# Designing an antibody Fv against an Agarivorans DUF4174 protein

The target was a DUF4174 domain-containing protein from Agarivorans. Its modelled binding site spanned strands, loops and a helical surface, mixing charged and hydrophobic side chains.

Target sequence: MKQVIAAMLLSISGVAMSYPLDSDYWAHRSVLFFAPQQDHAVEQFLADEMRYRCQIQERDLVVVVMTPQQALGKTGPVASHGVSYLRDKYKVEDNKHIAVLIGKDGHEKHRWGATTNWQEVFEIIDAMPMRKQEMLNNTSVCSA

Starting antibody Fv: VH: DVQLQESGPSLVKPSQTLSLTCSVTGDSITSNSWSWIRKFPGNRLEYMGYVDLSGDTYYNPSLKSRISITRDTSKNQYYLDLNSVTTEDTATYYCANGLGSYWGQGTLVTVSA VL: DIVLTQSPATLSVTPGNSVSLSCRASQSVDFLLHWYQQKSHESPRLLIKYTDKLMSGIPSRFSGSGSGTDFTLSINSVETEDFGMYFCQQRLGISSTFGGGTKLEIK

Backbone model:
């Protein structure tokens, strides 16, 4: 399915590339971390992603760092016009660190600044109705 | 254990600035987000705003021209300044963490000539 | 702003009976609805966060339900310590509002 993106290059491909990538609706949750530049806050966020990778993955959470120069993180590249679109959609100011938690329904659930409280993020995700259903049939494989 | 304590004047004259301090013990001010909430006579609660872990502030739009929330990480305190007060600002003011799981005891501030 | 309307304004109950308190939002707040109790001369106490997550130390007779615009706080077998004010709060995005409250009093 992921490699079939090229087969969907019809007139709606721009819509399919808009975040939350509409073709991925229901597939994952997201944290979009907007930063004015690749700085210490970005480095800390990426280090945290590695530290909490198991908890992030078991929640179907995709993290993306977006700076004016590039998109970083585990998802594939986001075109520069996609970054501008997402900034407009979530009303993210330039020159600030803003992180936005988005559910599988594409709606914003929470936002914060440069420093992420991952315990709080996971707690919000685990309160989502769809996440509760997922947890009923799945055993956590993370040790903490 | 996390504890919050409000301090400041109990009486403020109209047109002046109401200034309050919240002292936090048992947690670092940079490890949480911190809010100001007030309760009017008649039991109506109003969320005034908060400062997040990075020091960014978010304000109730109804107060946006008059409110300032700041913090001092070296004193482990955060502050409320409310400018140009009127008698309608008479309330009990609470500090709380962002999740609302810890609250101060509240401090009554009366605005009267 | 999202307006939260709580009903009834006052609810009189005999201890041992069960009650339900209503909170209705002017627009969807998803699951991001929280409940507080405030007894006389005390600070608010968070009972339930995110619609139905009971806070540690809160008796299991308290429960929450709902979604979107309609939310309920239920108290099974009310005890004398439960009397006081109850408030709902929404925290969608960076804006937050409280409901007007329900006073739970002895019948």
């Amino acid at each position: 399915m992921k490699q079939v993106i090229a087969a969907m290059l019809l007139s709606i491909s721009g819509v399919a590339m808009s975040y939350p990538l509409d073709s991925d609706y229901w597939a994952h949750r997201s944290v979009l971390f907007f930063a004015p530049q690749q700085d210490h806050a970005v480095e800390q966020f990426l280090a945290d992603e590695m530290r909490y990778r198991c908890q992030i993955q078991e929640r179907d959470l995709v993290v993306v760092v977006m700076t004016p120069q590039q998109a970083l993180g585990k998802t594939g590249p986001v075109a520069s016009h996609g970054v501008s679109y997402l900034r407009d959609k979530y009303k993210v100011e330039d020159n600030k660190h803003i992180a936005v938690l988005i559910g599988k329904d594409g709606h914003e659930k929470h936002r914060w600044g440069a420093t992420t409280n991952w315990q709080e993020v996971f707690e919000i995700i685990d309160a989502m109705p769809m996440r509760k259903q997922e947890m009923l049939n799945n055993t956590s494989v993370c040790s903490a | 254990d996390v504890q919050l304590q409000e301090s400041g004047p109990s009486l403020v004259k109209p047109s002046q600035t109401l200034s309050l301090t919240c002292s936090v013990t048992g947690d670092s001010i940079t490890s949480n987000s911190w809010s100001w909430i007030r309760k009017f006579p008649g039991n109506r609660l109003e969320y005034m705003g908060y400062v997040d872990l990075s020091g960014d502030t978010y304000y109730n739009p109804s107060l946006k021209s008059r409110i300032s929330i700041t913090r001092d990480t070296s004193k482990n305190q955060y502050y409320l300044d409310l400018n140009s007060v009127t008698t309608e600002d008479t309330a009990t003011y609470y500090c709380a963490n962002g999740l609302g799981s810890y609250w101060g005891q509240g401090t009554l501030v009366t605005v009267s000539a | 702003d999202i307006v939260l309307t709580q009903s009834p304004a006052t609810l009189s109950v005999t201890p041992g009976n069960s009650v339900s308190l209503s909170c209705r939002a002017s627009q969807s707040v998803d699951f991001l609805l929280h409940w507080y109790q405030q007894k006389s001369h005390e600070s608010p106490r968070l009972l339930i966060k995110y619609t139905d997550k009971l806070m540690s130390g809160i008796p299991s007779r308290f429960s929450g339900s709902g979604s979107g615009t309609d939310f309920t706080l239920s108290i099974n077998s009310v005890e004398t310590e439960d009397f006081g004010m109850y408030f709902c709060q929404q925290r969608l995005g960076i804006s937050s509002t409280f409901g007007g409250g329900t006073k739970l009093e002895i019948k």

Every structure and binding outcome here was predicted, and nothing was measured. Binder residues are labelled heavy or light, and all others belong to the target. Numbering is sequential along each chain and follows no antibody scheme. Each candidate was compared with the reference, the best design up to that point.

1. With light F31V, the predicted interaction with the target suffered badly. Light Phe31, in CDR-L1, had rested against Lys109, Ile124, Ala127, Met128 and Pro129, whereas the valine candidate could not be placed reliably on the target. A small, branched side chain probably could not cover this largely hydrophobic patch. The starting design remained the reference.

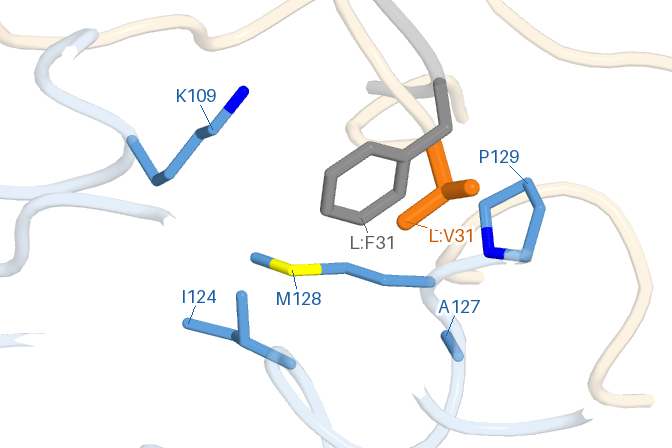
Light F31V is shown with target Lys109, Ile124, Ala127, Met128 and Pro129, with the old side chain gray, the new one orange and target residues blue. Only one of the repeated predictions is pictured each time, with dashes for its possible hydrogen bonds; the discussion ignores those that don't recur across predictions.

2. So, heavy L99Q + light I94D versus the reference: the candidate was predicted to bind tighter. In CDR-H3, heavy Leu99 had leaned on Glu120, while glutamine only grazed Glu120 and Glu123. In CDR-L3, light Asp94 lay against Arg111, as isoleucine had. Nearby, light Asp30 gained packing against Lys109, and light Gly93 formed a backbone-to-backbone hydrogen bond with it. Polar side chains may have suited these charged surroundings better, though neither substitution was tested alone. Both were carried forward.

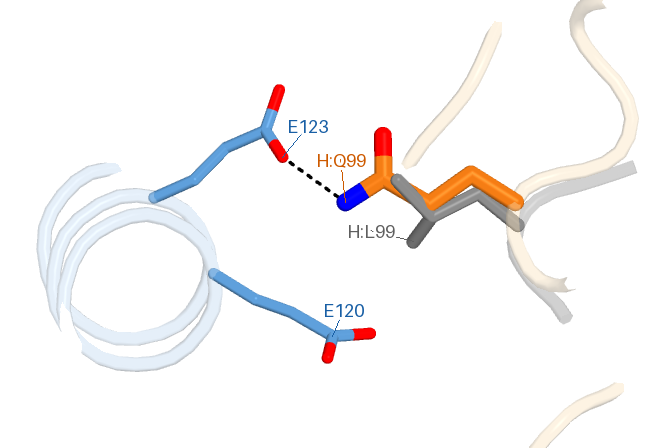
Heavy L99Q is shown with target Glu120 and Glu123.

3. By the model's reckoning, the heavy D56R candidate was a stronger binder than the reference. Heavy Asp56, in CDR-H2, had hardly reached Gly113, but arginine settled against both Gly113 and Ile98. It formed no salt bridge, so its length may have mattered more than its charge. This candidate became the reference.

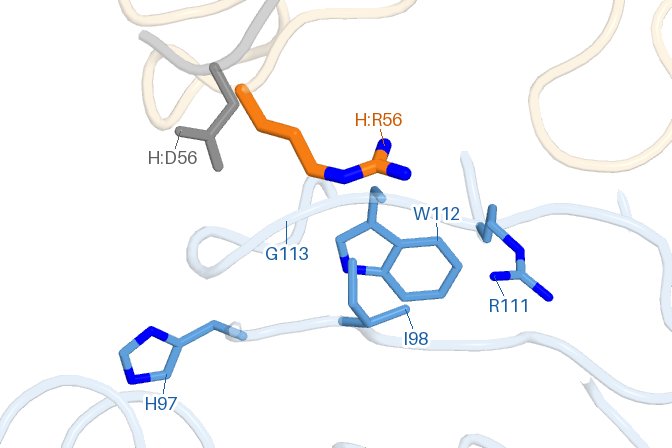
Heavy D56R is shown with target His97, Ile98, Arg111, Trp112 and Gly113.

4. Bottom line on heavy L53V: poorer predicted binding. Heavy Leu53, in CDR-H2, had lain across the loop residues Thr115 and Asn117, and valine kept only the Thr115 contact. Although still hydrophobic, it was apparently too short to span the loop. Leucine stayed.

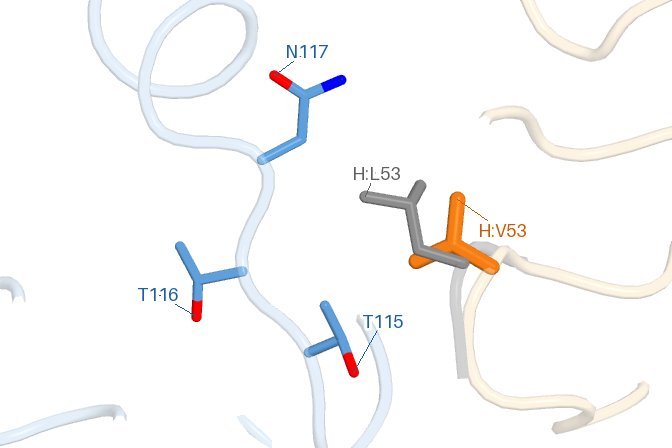
Heavy L53V is shown with target Thr115, Thr116 and Asn117.

5. The short version for light G93S + D94T: likely much worse binding. In CDR-L3, light Ser93 lost the backbone hydrogen bond to Lys109, and light Leu92 also lost its contact with that lysine. Light Thr94 still met Arg111, though without a complementary charge. Heavy Arg56 left Gly113 for a salt bridge with Glu93, close to the like-charged Lys96. Glycine may have allowed a backbone shape that serine disfavored, but the substitutions' effects could not be separated. Neither was kept.

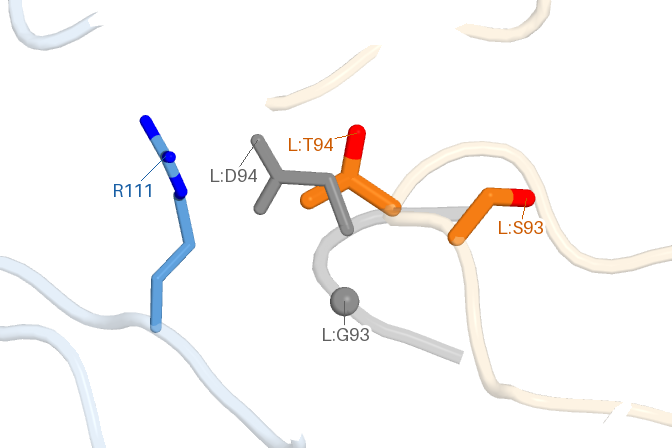
Light G93S + D94T is shown with target Arg111, with the old binder laid onto the new pose.

6. With heavy L53F + R56D, the modelled interaction suffered greatly. Heavy Phe53 touched Thr115 and Asn117, just as leucine had. Heavy Asp56 gave up arginine's packing against Ile98 and Gly113 and merely brushed His97 and Ala114, while light Leu92 came away from Lys109. Undoing the earlier arginine gain probably contributed, and phenylalanine's share was unclear. The reference stood.

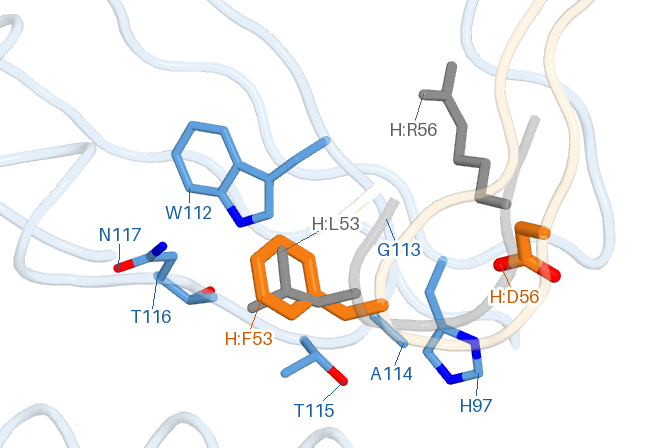
Heavy L53F + R56D is shown with target His97 and the stretch from Trp112 to Asn117.

7. So, light L32A versus the reference: the candidate was computed to bind far more weakly. Light Leu32, in CDR-L1, had pressed against Lys109, while alanine made no lasting target contact. Light Leu92 also lost Lys109, and Glu123 lost both its packing with light Tyr50 and its salt bridge with light Lys53. Leucine, which was retained, seemed to support the surrounding interface as well as its own contact.

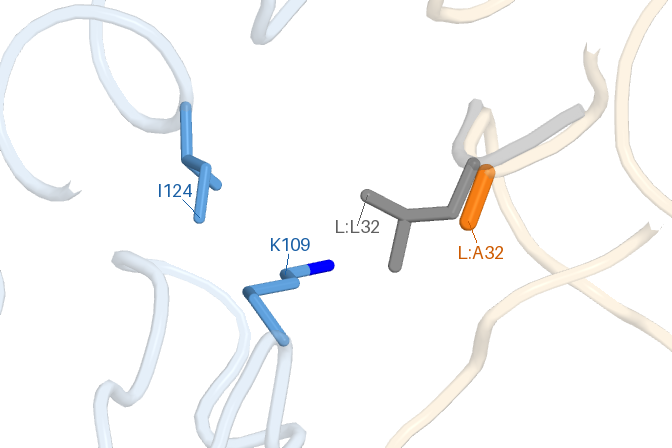
Light L32A is shown with target Lys109 and Ile124.

8. By the model's reckoning, heavy D52M + light Y50N was a far weaker binder than the reference. Heavy Asp52, in CDR-H2, had hydrogen-bonded to the Gly113 backbone, and light Tyr50, in CDR-L2, had covered Glu123, Ile124 and Ala127. No dependable pose emerged for the candidate. Methionine is a poor hydrogen-bond partner and asparagine lacks a broad ring, so either could have been responsible. Both were dropped.

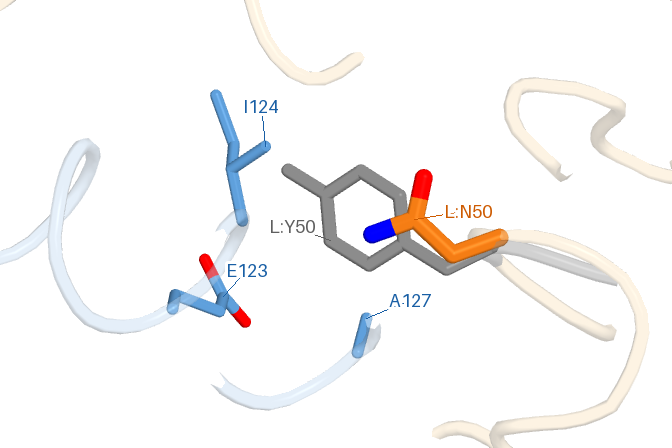
Light Y50N is shown with target Glu123, Ile124 and Ala127, with the candidate laid onto the earlier design's pose.

9. Bottom line on light Y50L + G93L: poorer expected binding. Light Leu50 kept Glu123 and Ala127 but missed Ile124, and light Leu93 lost the backbone bond to Lys109. Light Lys49 gained packing against Glu123, while heavy Arg56 slipped off Gly113 and light Leu92 off Lys109. Leucine appeared to replace the tyrosine ring only partly, and losing glycine may have added to the cost. The reference was unchanged.

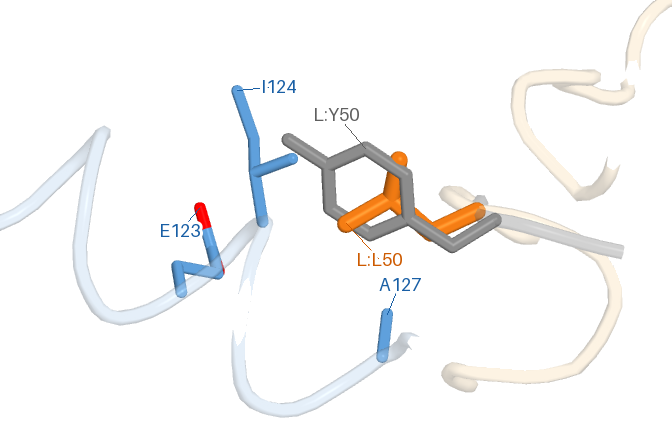
Light Y50L is shown with target Glu123, Ile124 and Ala127.

10. The short version for light L32E: likely far worse binding. Glutamate might seem a natural partner for Lys109, against which light Leu32 had rested, yet the candidate's position on the target became uncertain. Lysine has a long hydrocarbon stem, and this spot probably called for nonpolar packing more than an opposite charge. Leucine was kept.

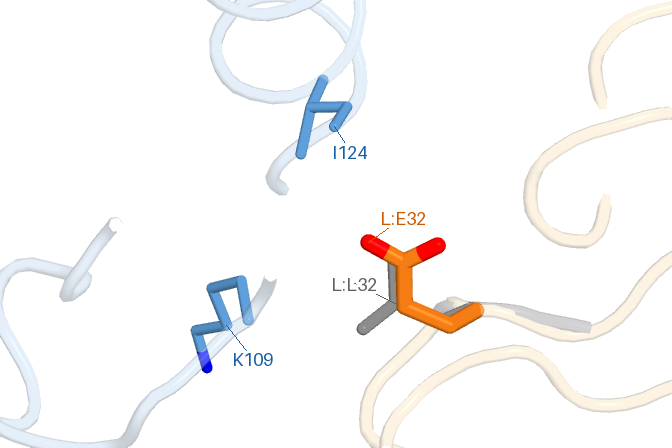
Light L32E is shown with target Lys109 and Ile124, with the candidate laid onto the earlier design's pose.

11. With light D52H, the computed interaction suffered severely. Light Asp52, in CDR-L2, had formed a salt bridge with Lys132. Histidine still touched that lysine and hydrogen-bonded to it, but it is usually neutral, which suggested that the charge pairing was what counted. Aspartate stayed.

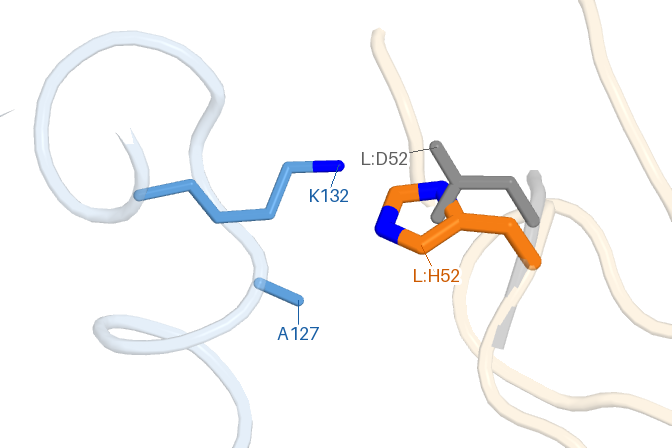
Light D52H is shown with target Ala127 and Lys132.

12. So, light Y50A versus the reference: the candidate was predicted to bind much more weakly. Light Tyr50 had lain along the helix at Glu123, Ile124 and Ala127, and with alanine there was no trustworthy pose. This lone substitution pointed to the large side chain as an anchor on the helix. Tyrosine was retained.

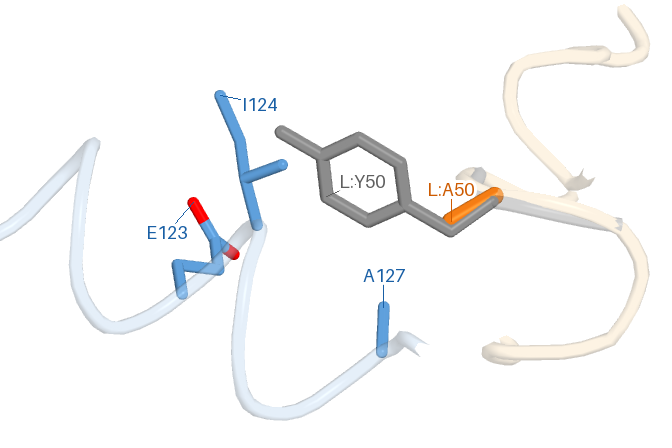
Light Y50A is shown with target Glu123, Ile124 and Ala127, with the candidate laid onto the earlier design's pose.

13. By the model's reckoning, light F31Y was about as good a binder as the reference. Like phenylalanine, light Tyr31 sat against Lys109, Ala127, Met128 and Pro129, but it traded packing against Ile124 for a hydrogen bond to that residue's backbone. The shared aromatic ring probably did most of the work. The reference kept phenylalanine.

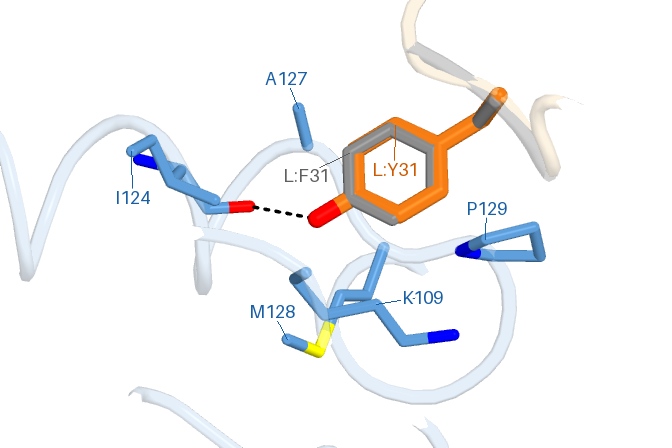
Light F31Y is shown with target Lys109, Ile124, Ala127, Met128 and Pro129.

14. Bottom line on heavy S54I + light L32I: much poorer predicted binding. Heavy Ser54, in CDR-H2, had nestled against Ala114 and hydrogen-bonded to its backbone, while light Leu32 had met Lys109. The candidate could not be positioned with confidence. Replacing the small hydroxyl side chain, changing leucine's branching, or both may have spoiled the fit. Neither substitution was adopted.

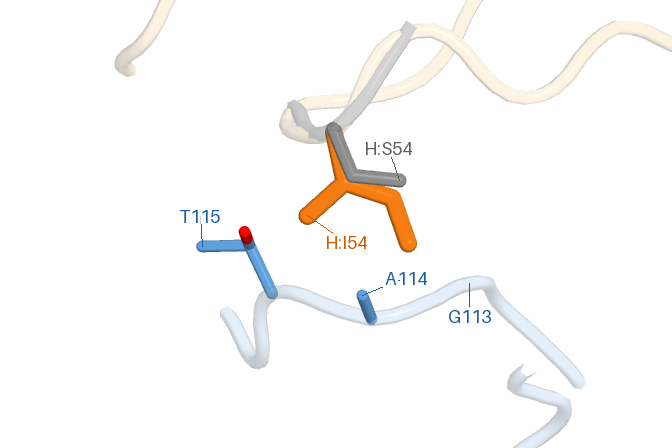
Heavy S54I is shown with target Gly113, Ala114 and Thr115, with the candidate laid onto the earlier design's pose.

15. The short version for heavy R56P + light L32I: likely far worse binding. Heavy Pro56 made no persistent contact where arginine had met Ile98 and Gly113, and light Ile32 only skimmed Lys109. Heavy Leu53 lost Asn117, light Asp94 lost Arg111, and the backbone bond from light Gly93 to Lys109 disappeared. Proline's rigidity and isoleucine's shape were both plausible causes. The reference held.

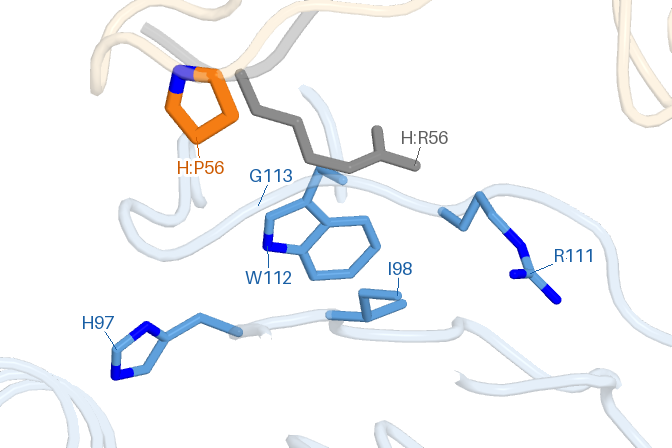
Heavy R56P is shown with target His97, Ile98, Arg111, Trp112 and Gly113.

The best design overall was candidate 3, carrying heavy D56R + heavy L99Q + light I94D. It was predicted to bind far better than the start, with a confidently modelled interface in which heavy Gln99 hydrogen-bonded to Glu123.

Final design: VH: DVQLQESGPSLVKPSQTLSLTCSVTGDSITSNSWSWIRKFPGNRLEYMGYVDLSGRTYYNPSLKSRISITRDTSKNQYYLDLNSVTTEDTATYYCANGQGSYWGQGTLVTVSA VL: DIVLTQSPATLSVTPGNSVSLSCRASQSVDFLLHWYQQKSHESPRLLIKYTDKLMSGIPSRFSGSGSGTDFTLSINSVETEDFGMYFCQQRLGDSSTFGGGTKLEIK

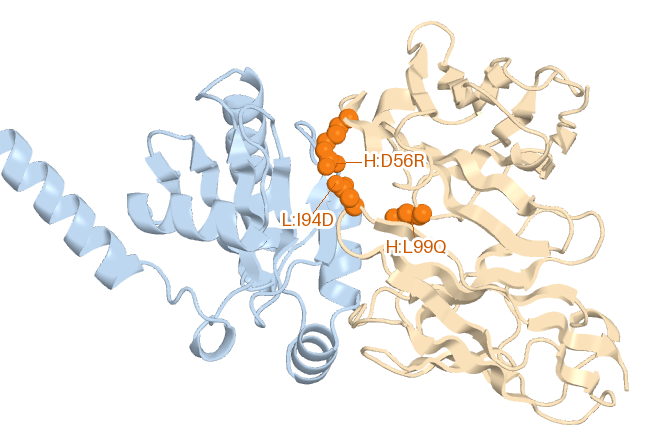
The whole final complex is shown with the target pale blue, the binder pale orange and the side chains that differ from the start as orange spheres.

On the light chain, the predictions favored an aromatic ring at 31 and tyrosine at 50 over the surface around Ile124 and Ala127. They also favored leucine at light 32 against Lys109, aspartate at light 52 opposite Lys132 and, less certainly, glycine at light 93 for its backbone bond. Light Lys49 and light Lys53 paired with Glu123 but were never varied.

On the heavy chain, they favored reach: leucine at 53 and arginine at 56. Evidence for the polar heavy Asp52, heavy Ser54, heavy Gln99 and light Asp94 came only from paired substitutions. The predictions argued against shrinking the packing side chains, putting a negative charge at light 32 or removing the one at light 52.